# Mutational analysis of a nanobody designed against molybdenum cofactor guanylyltransferase

The target was molybdenum cofactor guanylyltransferase from Pseudomonadota. The site comprised several helices and their adjoining loops, including the C-terminal tail.

Target sequence: MTKQLQLTALILAGGRGMRMGGVDKGLVALQHQRLVEHVLTRVRPQVDQIIISANRSLTQYQDYGYPVLQDQLEGFQGPLSGINEGLKHCTTDWLLVAPCDSPALPTDLASRLGQAIEQQQSRAAIAHDGRYLQPAFSLLHRELQPSLQAYLNAGGRKLGQWLHQQNPSIVDFSDQPDSFINLNSPEQLAQFQLQLKSPSE

Starting binder, a 116-residue nanobody: QLQLVESGGGLVQAGGSMRLSCAASGSVEYSVYGWHRQAPGKQRELVAAIWGSILYYDDSVKGRFTISRDNTKNTVYLQMNSLKVEDTAVYYCARHRLAGSGRSYWGQGTQVTVSS

Computed backbone of the complex, before any changes:
């Protein structure tokens, strides 16, 4: 019997928006839709459930109709606290992590990460865009939650470091590196548009 | 190697409509695709682009042209409505890379001629 992995997506919207003066990046508009709306549209077909990790604008995120989780650590600015809460509350065995500010994220993210999990019998998989490892695009087994809790309790703050300790599968997405571009500002979008007008050879 | 083949061009009267197709030899879902045009004696210009669900249109074509794709047919489209004589050009399909230093791939182009 062939069995698909059952997945909960955790959308990371909990960042402090430090590069944008404290603005909630998930709620920044792009072409009359917010960044998180672009992400949700692309993620929803890939997973069975969605949870949003957010520490502010809770009512606005709740209006999308998905559970919203706040992290439990004061002053923490990384994604690890949101992931820890996602692993605690996940009702599926697998959690797909994705950021809220990559509006062109892969539509085959879950399937390619899941295939690597099955082929390598790993408990974690991370996307690699051909140039950089992308820890915020990962697939995690719920059994990793105690390890993450212990890492946080010991003062650990780096997602990539914790993930590396889990011996993850690294999954090559170098065929679609533009899918991993995050948008931090309207100026960055304008730069991409200008680049398309004078494309590189 | 990616190959792009445009089709659907031809002669059309002003006010008319035309649909261009760009058949790709590989997936069109995960790449940035653009339509460019080059009128006689002018530089090639970006007309429209599609990146995931993100769409770009030059101001001269907004409301008249629509870029789209069919992932099952590996094809990118340009629907052109309310055509004007100044839309006369060779239209090129291109696959672009925003990240890193990857190069663009271009089709051979298809002629669109709009008569008054």
């Amino acid at each position: 019997m062939t069995k698909q992995l059952q997945l909960t997506a955790l959308i990371l919207a909990g960042g402090r928006g430090m590069r944008m003066g404290g603005v909630d990046k998930g709620l920044v508009a792009l072409q009359h839709q917010r960044l998180v709306e672009h992400v949700l549209t692309r993620v929803r077909p890939q997973v069975d459930q969605i949870i949003i990790s957010a520490n502010r604008s809770l009512t606005q995120y709740q209006d999308y109709g998905y559970p919203v989780l706040q992290d439990q650590l004061e002053g923490f600015q990384g994604p690890l606290s949101g992931i820890n809460e996602g692993l605690k509350h996940c009702t599926t065995d697998w959690l797909l992590v994705a950021p809220c500010d990559s509006p062109a994220l892969p539509t085959d993210l879950a399937s390619r990460l899941g295939q690597a999990i099955e082929q390598q019998q790993s408990r974690a998989a991370i996307a690699h865009d051909g140039r950089y490892l992308q820890p915020a695009f990962s697939l995690l087994h719920r059994e990793l939650q105690p390890s993450l809790q212990a890492y946080l309790n010991a003062g650990g703050r780096k997602l990539g470091q914790w993930l590396h300790q889990q011996n993850p599968s690294i999954v090559d997405f170098s065929d679609q590196p533009d899918s991993f571009i995050n948008l931090n500002s309207p100026e960055q979008l304008a730069q991409f548009q200008l680049q398309l007008k004078s494309p590189s050879e | 190697q990616l190959q792009l083949v445009e089709s659907g061009g031809g002669l059309v009267q002003a006010g008319g409509s035309m649909r261009l197709s760009c058949a790709a030899s590989g997936s069109v879902e995960y790449s940035v695709y653009g339509w460019h045009r080059q009128a006689p004696g002018k530089q090639r210009e970006l007309v429209a682009a599609i990146w995931g669900s993100i769409l770009y249109y030059d101001d001269s074509v907004k409301g008249r042209f629509t870029i789209s794709r069919d992932n099952t047919k590996n094809t990118v489209y340009l629907q052109m409505n309310s055509l004007k004589v100044e839309d006369t050009a060779v239209y090129y399909c291109a696959r672009h890379r925003l990240a890193g230093s990857g190069r663009s791939y271009w089709g051979q182009g298809t002629q669109v001629t709009v008569s008054s």

All effects on binding reported here, like the structures behind them, were computed rather than measured. Numbering is sequential along each chain and follows no antibody scheme. Each round mutated the best binder so far, termed the incumbent, and was judged against it.

## 1. p.Ser104Lys

Ser104 in CDR3 hydrogen-bonded to the backbone of target Ser200, partly through its own backbone. Swapping in lysine gave a far weaker predicted binder. No reliable complex was obtained, although the result suggested that a long side chain fitted poorly beside the tail.

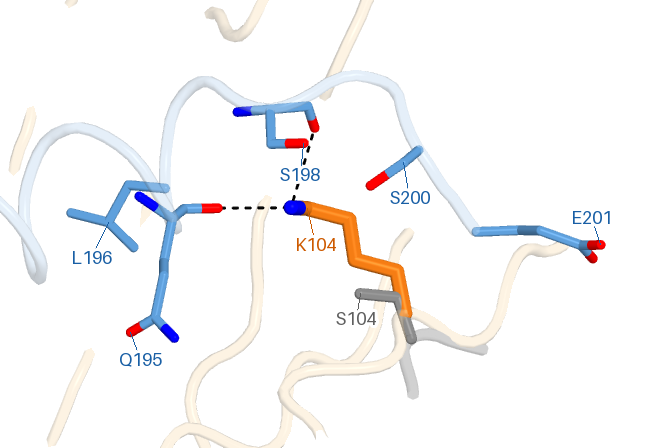
The p.Ser104Lys site with the old binder superposed on the new pose, showing the old side chain in gray, the new in orange and target residues, including Ser200, in blue. Dashes in these pictures mark polar contacts in a single prediction; the description keeps to bonds found in a majority of the models.

## 2. p.Arg97Gly

This round examined glycine in place of CDR3 Arg97, which lay against target Pro177 and formed a salt bridge with Asp178. Predicted binding was greatly diminished. The binder could not be placed with confidence; lost side-chain contacts and a looser loop were both plausible causes.

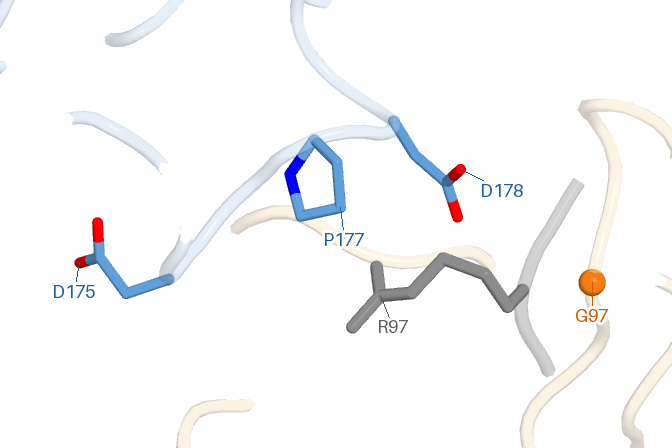
The p.Arg97Gly mutation beside target Asp175, Pro177 and Asp178.

## 3. p.Arg97Gln

Glutamine next replaced the same arginine facing target Pro177 and Asp178. In this variant, modelled recognition was far poorer. The pose was again uncertain, but a shorter, neutral polar side chain apparently could not stand in for arginine.

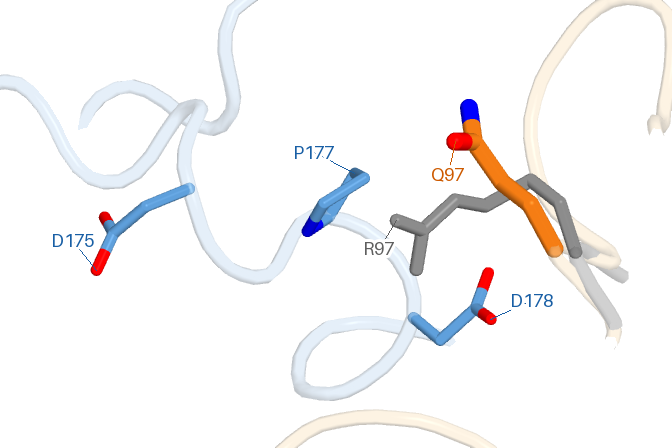
The p.Arg97Gln mutation beside target Asp175, Pro177 and Asp178.

## 4. p.Trp51Val and p.Arg103Tyr

Trp51 in CDR2 rested on target Ala104, Ile181 and Phe192, while Arg103 in CDR3 touched target Glu201. With valine and tyrosine swapped in, predicted binding ended up far weaker. No dependable pose emerged, and the two effects could not be separated.

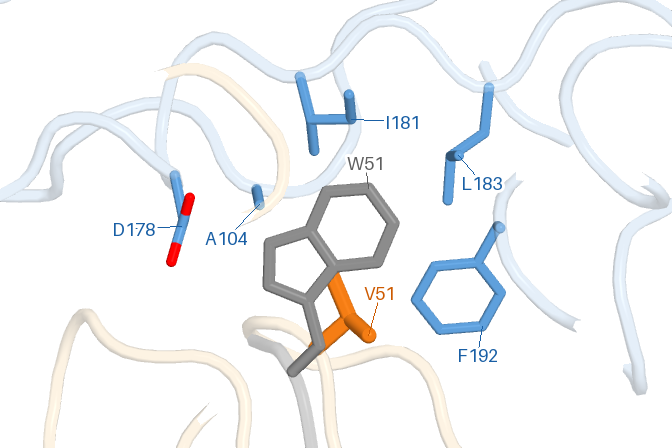
The p.Trp51Val mutation among target Ala104, Ile181, Leu183 and Phe192.

## 5. p.Tyr56Ile

Here isoleucine replaced CDR2 Tyr56, which contacted target Gln193 and Lys197. Predicted binding was enhanced, and the variant became the incumbent. Ile56 kept only the Gln193 contact. A compact aliphatic group may have suited this helix, but the contacts alone did not explain the gain.

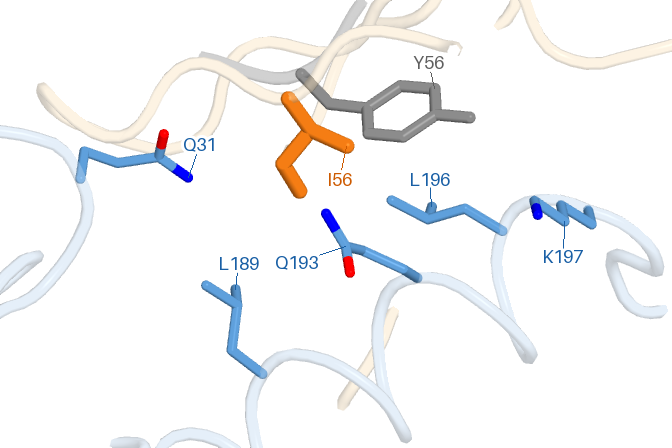
The p.Tyr56Ile mutation near target Gln193 and Lys197.

## 6. p.Glu29Gln and p.Arg97Tyr

Glu29 in CDR1 hydrogen-bonded to target Thr107, and binder Arg97 engaged target Pro177 and Asp178. In the double variant, computed recognition was poorer. Gln29 preserved the hydrogen bond, whereas Tyr97 only grazed Asp178, and binder Leu98 left target Ile181. This pointed towards position 97 without isolating it.

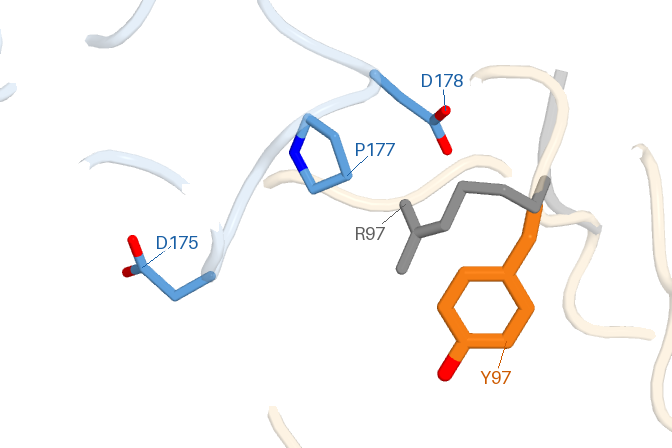
The p.Arg97Tyr mutation beside target Pro177 and Asp178.

## 7. p.Ser104Arg

Binder Ser104 still paired with the backbone of target Ser200. Swapping in arginine produced a weaker predicted binder. Arg104 bonded instead to target Leu196, Ser198 and Glu201, while binder His96 and Leu98 lost their packing against target Pro199 and Leu196, respectively. The new bonds apparently did not compensate for the original arrangement.

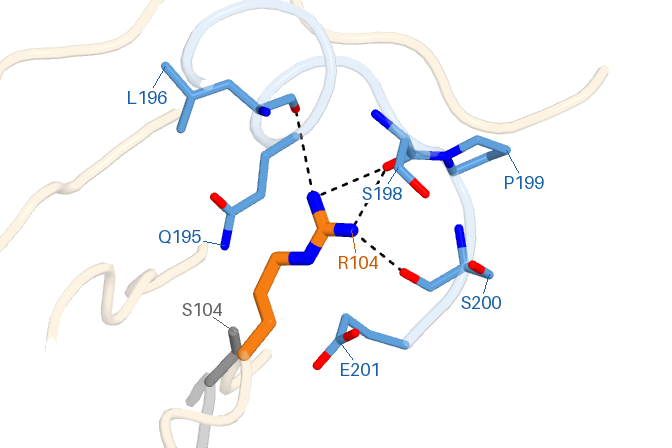
The p.Ser104Arg mutation near target Leu196, Ser198, Ser200 and Glu201.

## 8. p.Tyr30Asn

Asparagine was examined in place of CDR1 Tyr30, which hydrogen-bonded to target Thr107 and leaned on Asp108 and Gln176. Modelled binding was enhanced, and the mutation was carried forward. Asn30 retained the Thr107 and Gln176 contacts and added hydrogen bonds to target Arg42 and the Thr107 backbone, suggesting that a small amide suited this polar patch. Binder Arg97 meanwhile exchanged its salt bridge for a bond to the backbone of target Asp175, so that bridge appeared dispensable.

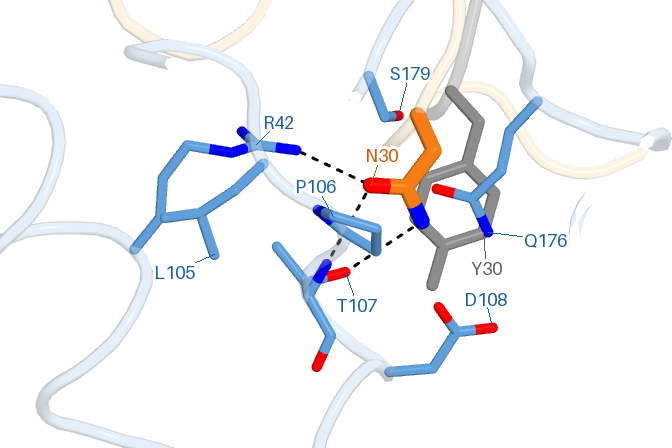
The p.Tyr30Asn mutation among target Arg42, Thr107, Asp108 and Gln176.

## 9. p.Ser104Lys

Lysine was tried again in the new incumbent, where Ser104 remained bonded to target Ser200. In this variant, predicted recognition was far poorer. Lys104 reached the backbone of target Gln195 and Ser198, but the Ser200 pairing vanished, and binder His36 and His96 lost target Pro199. A long side chain again seemed to disturb the seating of the tail.

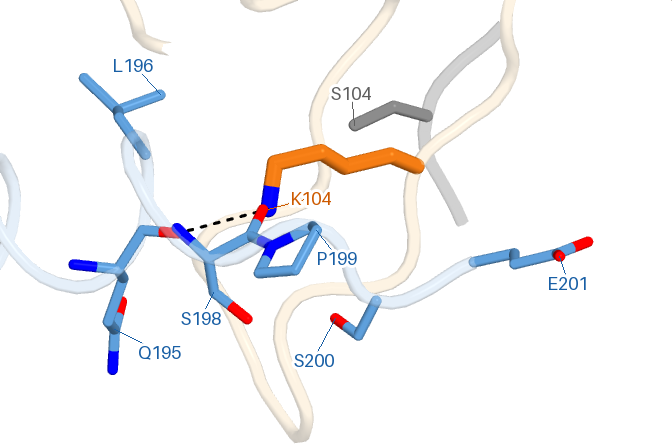
The p.Ser104Lys mutation near target Gln195, Ser198, Pro199 and Ser200.

## 10. p.Glu29Asp and p.Ser104Tyr

Binder Glu29 touched and hydrogen-bonded to target Thr107, while binder Ser104 held target Ser200. Swapping in aspartate and tyrosine left a far weaker predicted binder. Asp29 gained a salt bridge with target Arg42, but its neighbour Asn30 lost its hydrogen bonds to Arg42 and Thr107. Tyr104 traded Ser200 for target Leu196 and Pro199. Either disturbance could have been responsible.

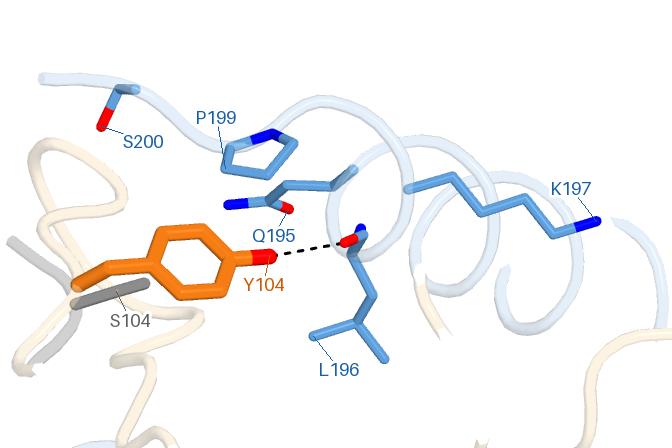
The p.Ser104Tyr mutation near target Leu196, Pro199 and Ser200.

## 11. p.Ile54Thr

Here threonine replaced CDR2 Ile54, then resting against target Pro103. Computed binding was diminished. Thr54 contacted target Gln31 instead, and binder His36 lost target Pro199. The smaller, more polar side chain probably matched the nonpolar surface less well.

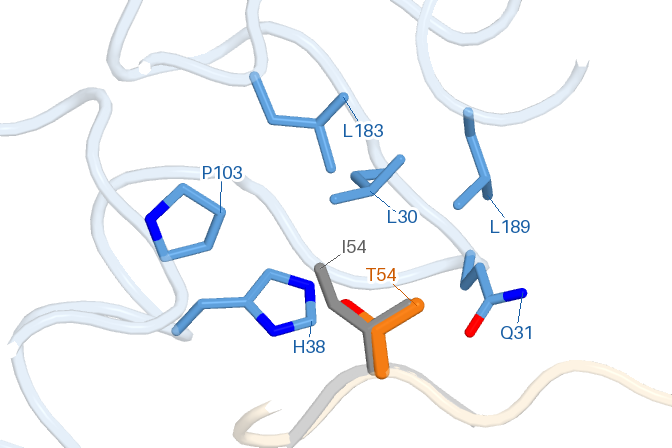
The p.Ile54Thr mutation among target Leu30, Gln31, Pro103 and Leu189.

## 12. p.Gly52Ala and p.Ser101Gly

Gly52 in CDR2 scarcely reached target Arg42 and Ala104, and Ser101 in CDR3 had no persistent target contact. In the double variant, predicted recognition was better, and both mutations entered the incumbent. Ala52 settled against Arg42 and Ala104, while Gly101 still lacked a steady partner. The added methyl group plausibly filled a small gap, although an effect of Gly101 on loop shape could not be excluded.

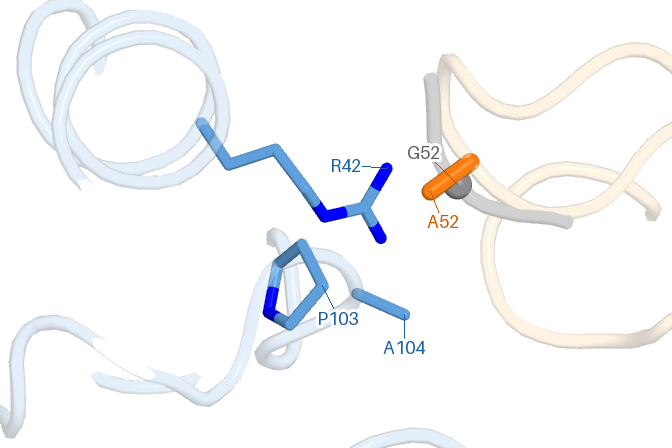
The p.Gly52Ala mutation beside target Arg42, Pro103 and Ala104.

## 13. p.Val32Asn

Val32 in CDR1 lay against target Asp178 and Leu196. With asparagine swapped in, modelled binding ended up far weaker. Asn32 kept only Leu196, and binder Asn30 lost its bonds to target Thr107 while gaining others to Gln176 and Ser179. An amide in this packing position may have unsettled the loop.

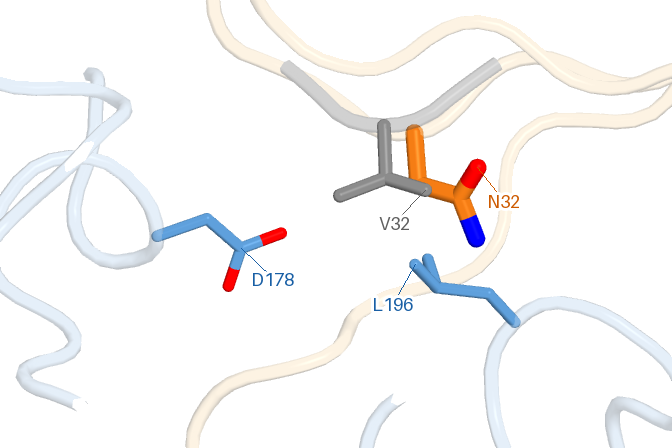
The p.Val32Asn mutation beside target Asp178 and Leu196.

## 14. p.Arg97Gly and p.Ser104Asp

This round examined glycine at binder Arg97, which contacted target Asp175 and Pro177, and aspartate at Ser104, the partner of target Ser200. Predicted binding was greatly diminished. Gly97 merely brushed target Asp178 and Gln195, while Asp104 still bonded to Ser200 but lost the backbone-to-backbone pairing. Both changes may have contributed, though p.Arg97Gly alone had been damaging earlier.

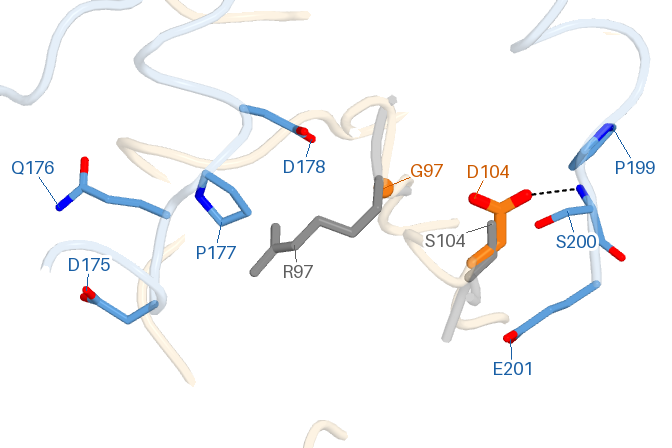
The p.Ser104Asp and p.Arg97Gly mutations with target Asp175, Pro177, Asp178 and Ser200.

## 15. p.Trp51Asn

Binder Trp51 now covered target Ala104, Ile181, Leu183 and Phe192. In the asparagine variant, computed recognition was far poorer. Asn51 reached only Phe192, presumably because a small polar group could not span the hydrophobic patch as the indole ring had.

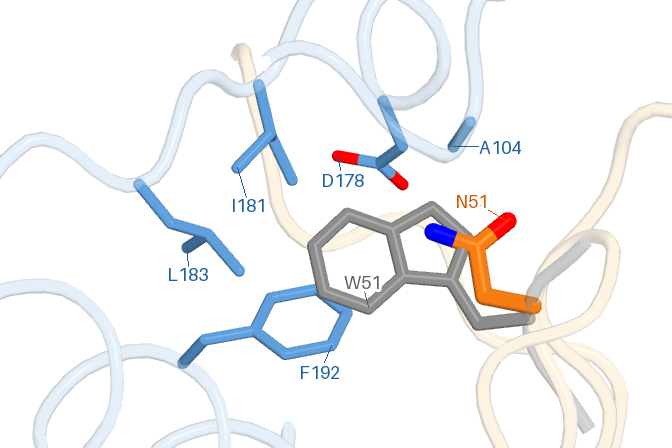
The p.Trp51Asn mutation among target Ala104, Ile181, Leu183 and Phe192.

## 16. p.Glu29Ile and p.Arg97Ser

Binder Glu29 hydrogen-bonded to target Thr107 and, through its backbone, Arg42; binder Arg97 engaged target Asp175 and Pro177. Swapping in isoleucine and serine yielded a far weaker predicted binder. Ile29 touched Thr107 without those bonds, and Ser97 made only marginal contact with target Asp178. Losses at either site could have explained the decline.

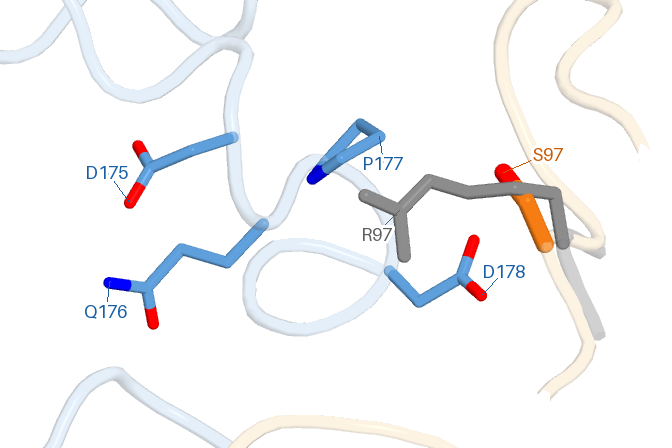
The p.Arg97Ser mutation beside target Asp175, Pro177 and Asp178.

## The resulting design and the target's preferences

The best design arose in round 12 and carried p.Tyr30Asn, p.Gly52Ala, p.Tyr56Ile and p.Ser101Gly. It was predicted to bind far better than the starting nanobody, with a confidently modelled interface.

Final sequence: QLQLVESGGGLVQAGGSMRLSCAASGSVENSVYGWHRQAPGKQRELVAAIWASILIYDDSVKGRFTISRDNTKNTVYLQMNSLKVEDTAVYYCARHRLAGGGRSYWGQGTQVTVSS

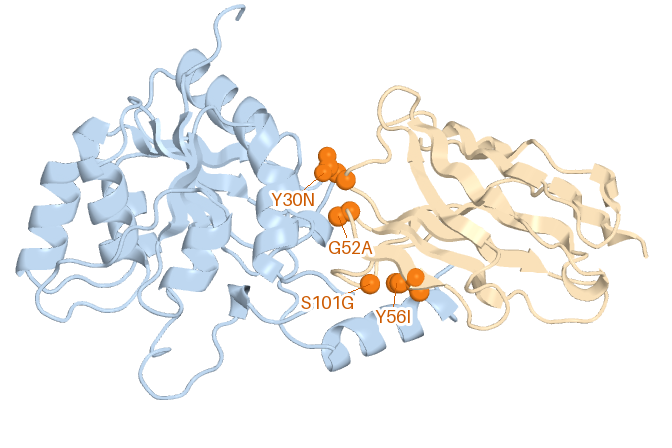
The whole final complex, with the target in pale blue, the binder in pale orange and side chains differing from the start as orange spheres.

The predictions favored a hydrophobic centre, with a large aromatic residue at binder position 51 over target Ala104, Ile181, Leu183 and Phe192, supported by nonpolar side chains at 32 and 54. Binder Leu98 also packed against target Phe192 and Leu196, but was never varied. Around this centre, they favored isoleucine over tyrosine at 56, a small amide at 30 facing target Arg42 and Thr107, and alanine at 52 together with glycine at 101. In CDR3, they favored arginine at 97, reaching target Asp175 and Pro177, and serine at 104, pairing with the backbone of target Ser200.

They disfavored polar replacements at binder positions 32, 51 and 54, long basic side chains at 104, and glycine or glutamine at 97. Glu29 was never mutated alone, so its requirements remained unresolved. Overall, the predictions favored preserving the hydrophobic packing and the tail pairing over trading either for new polar contacts.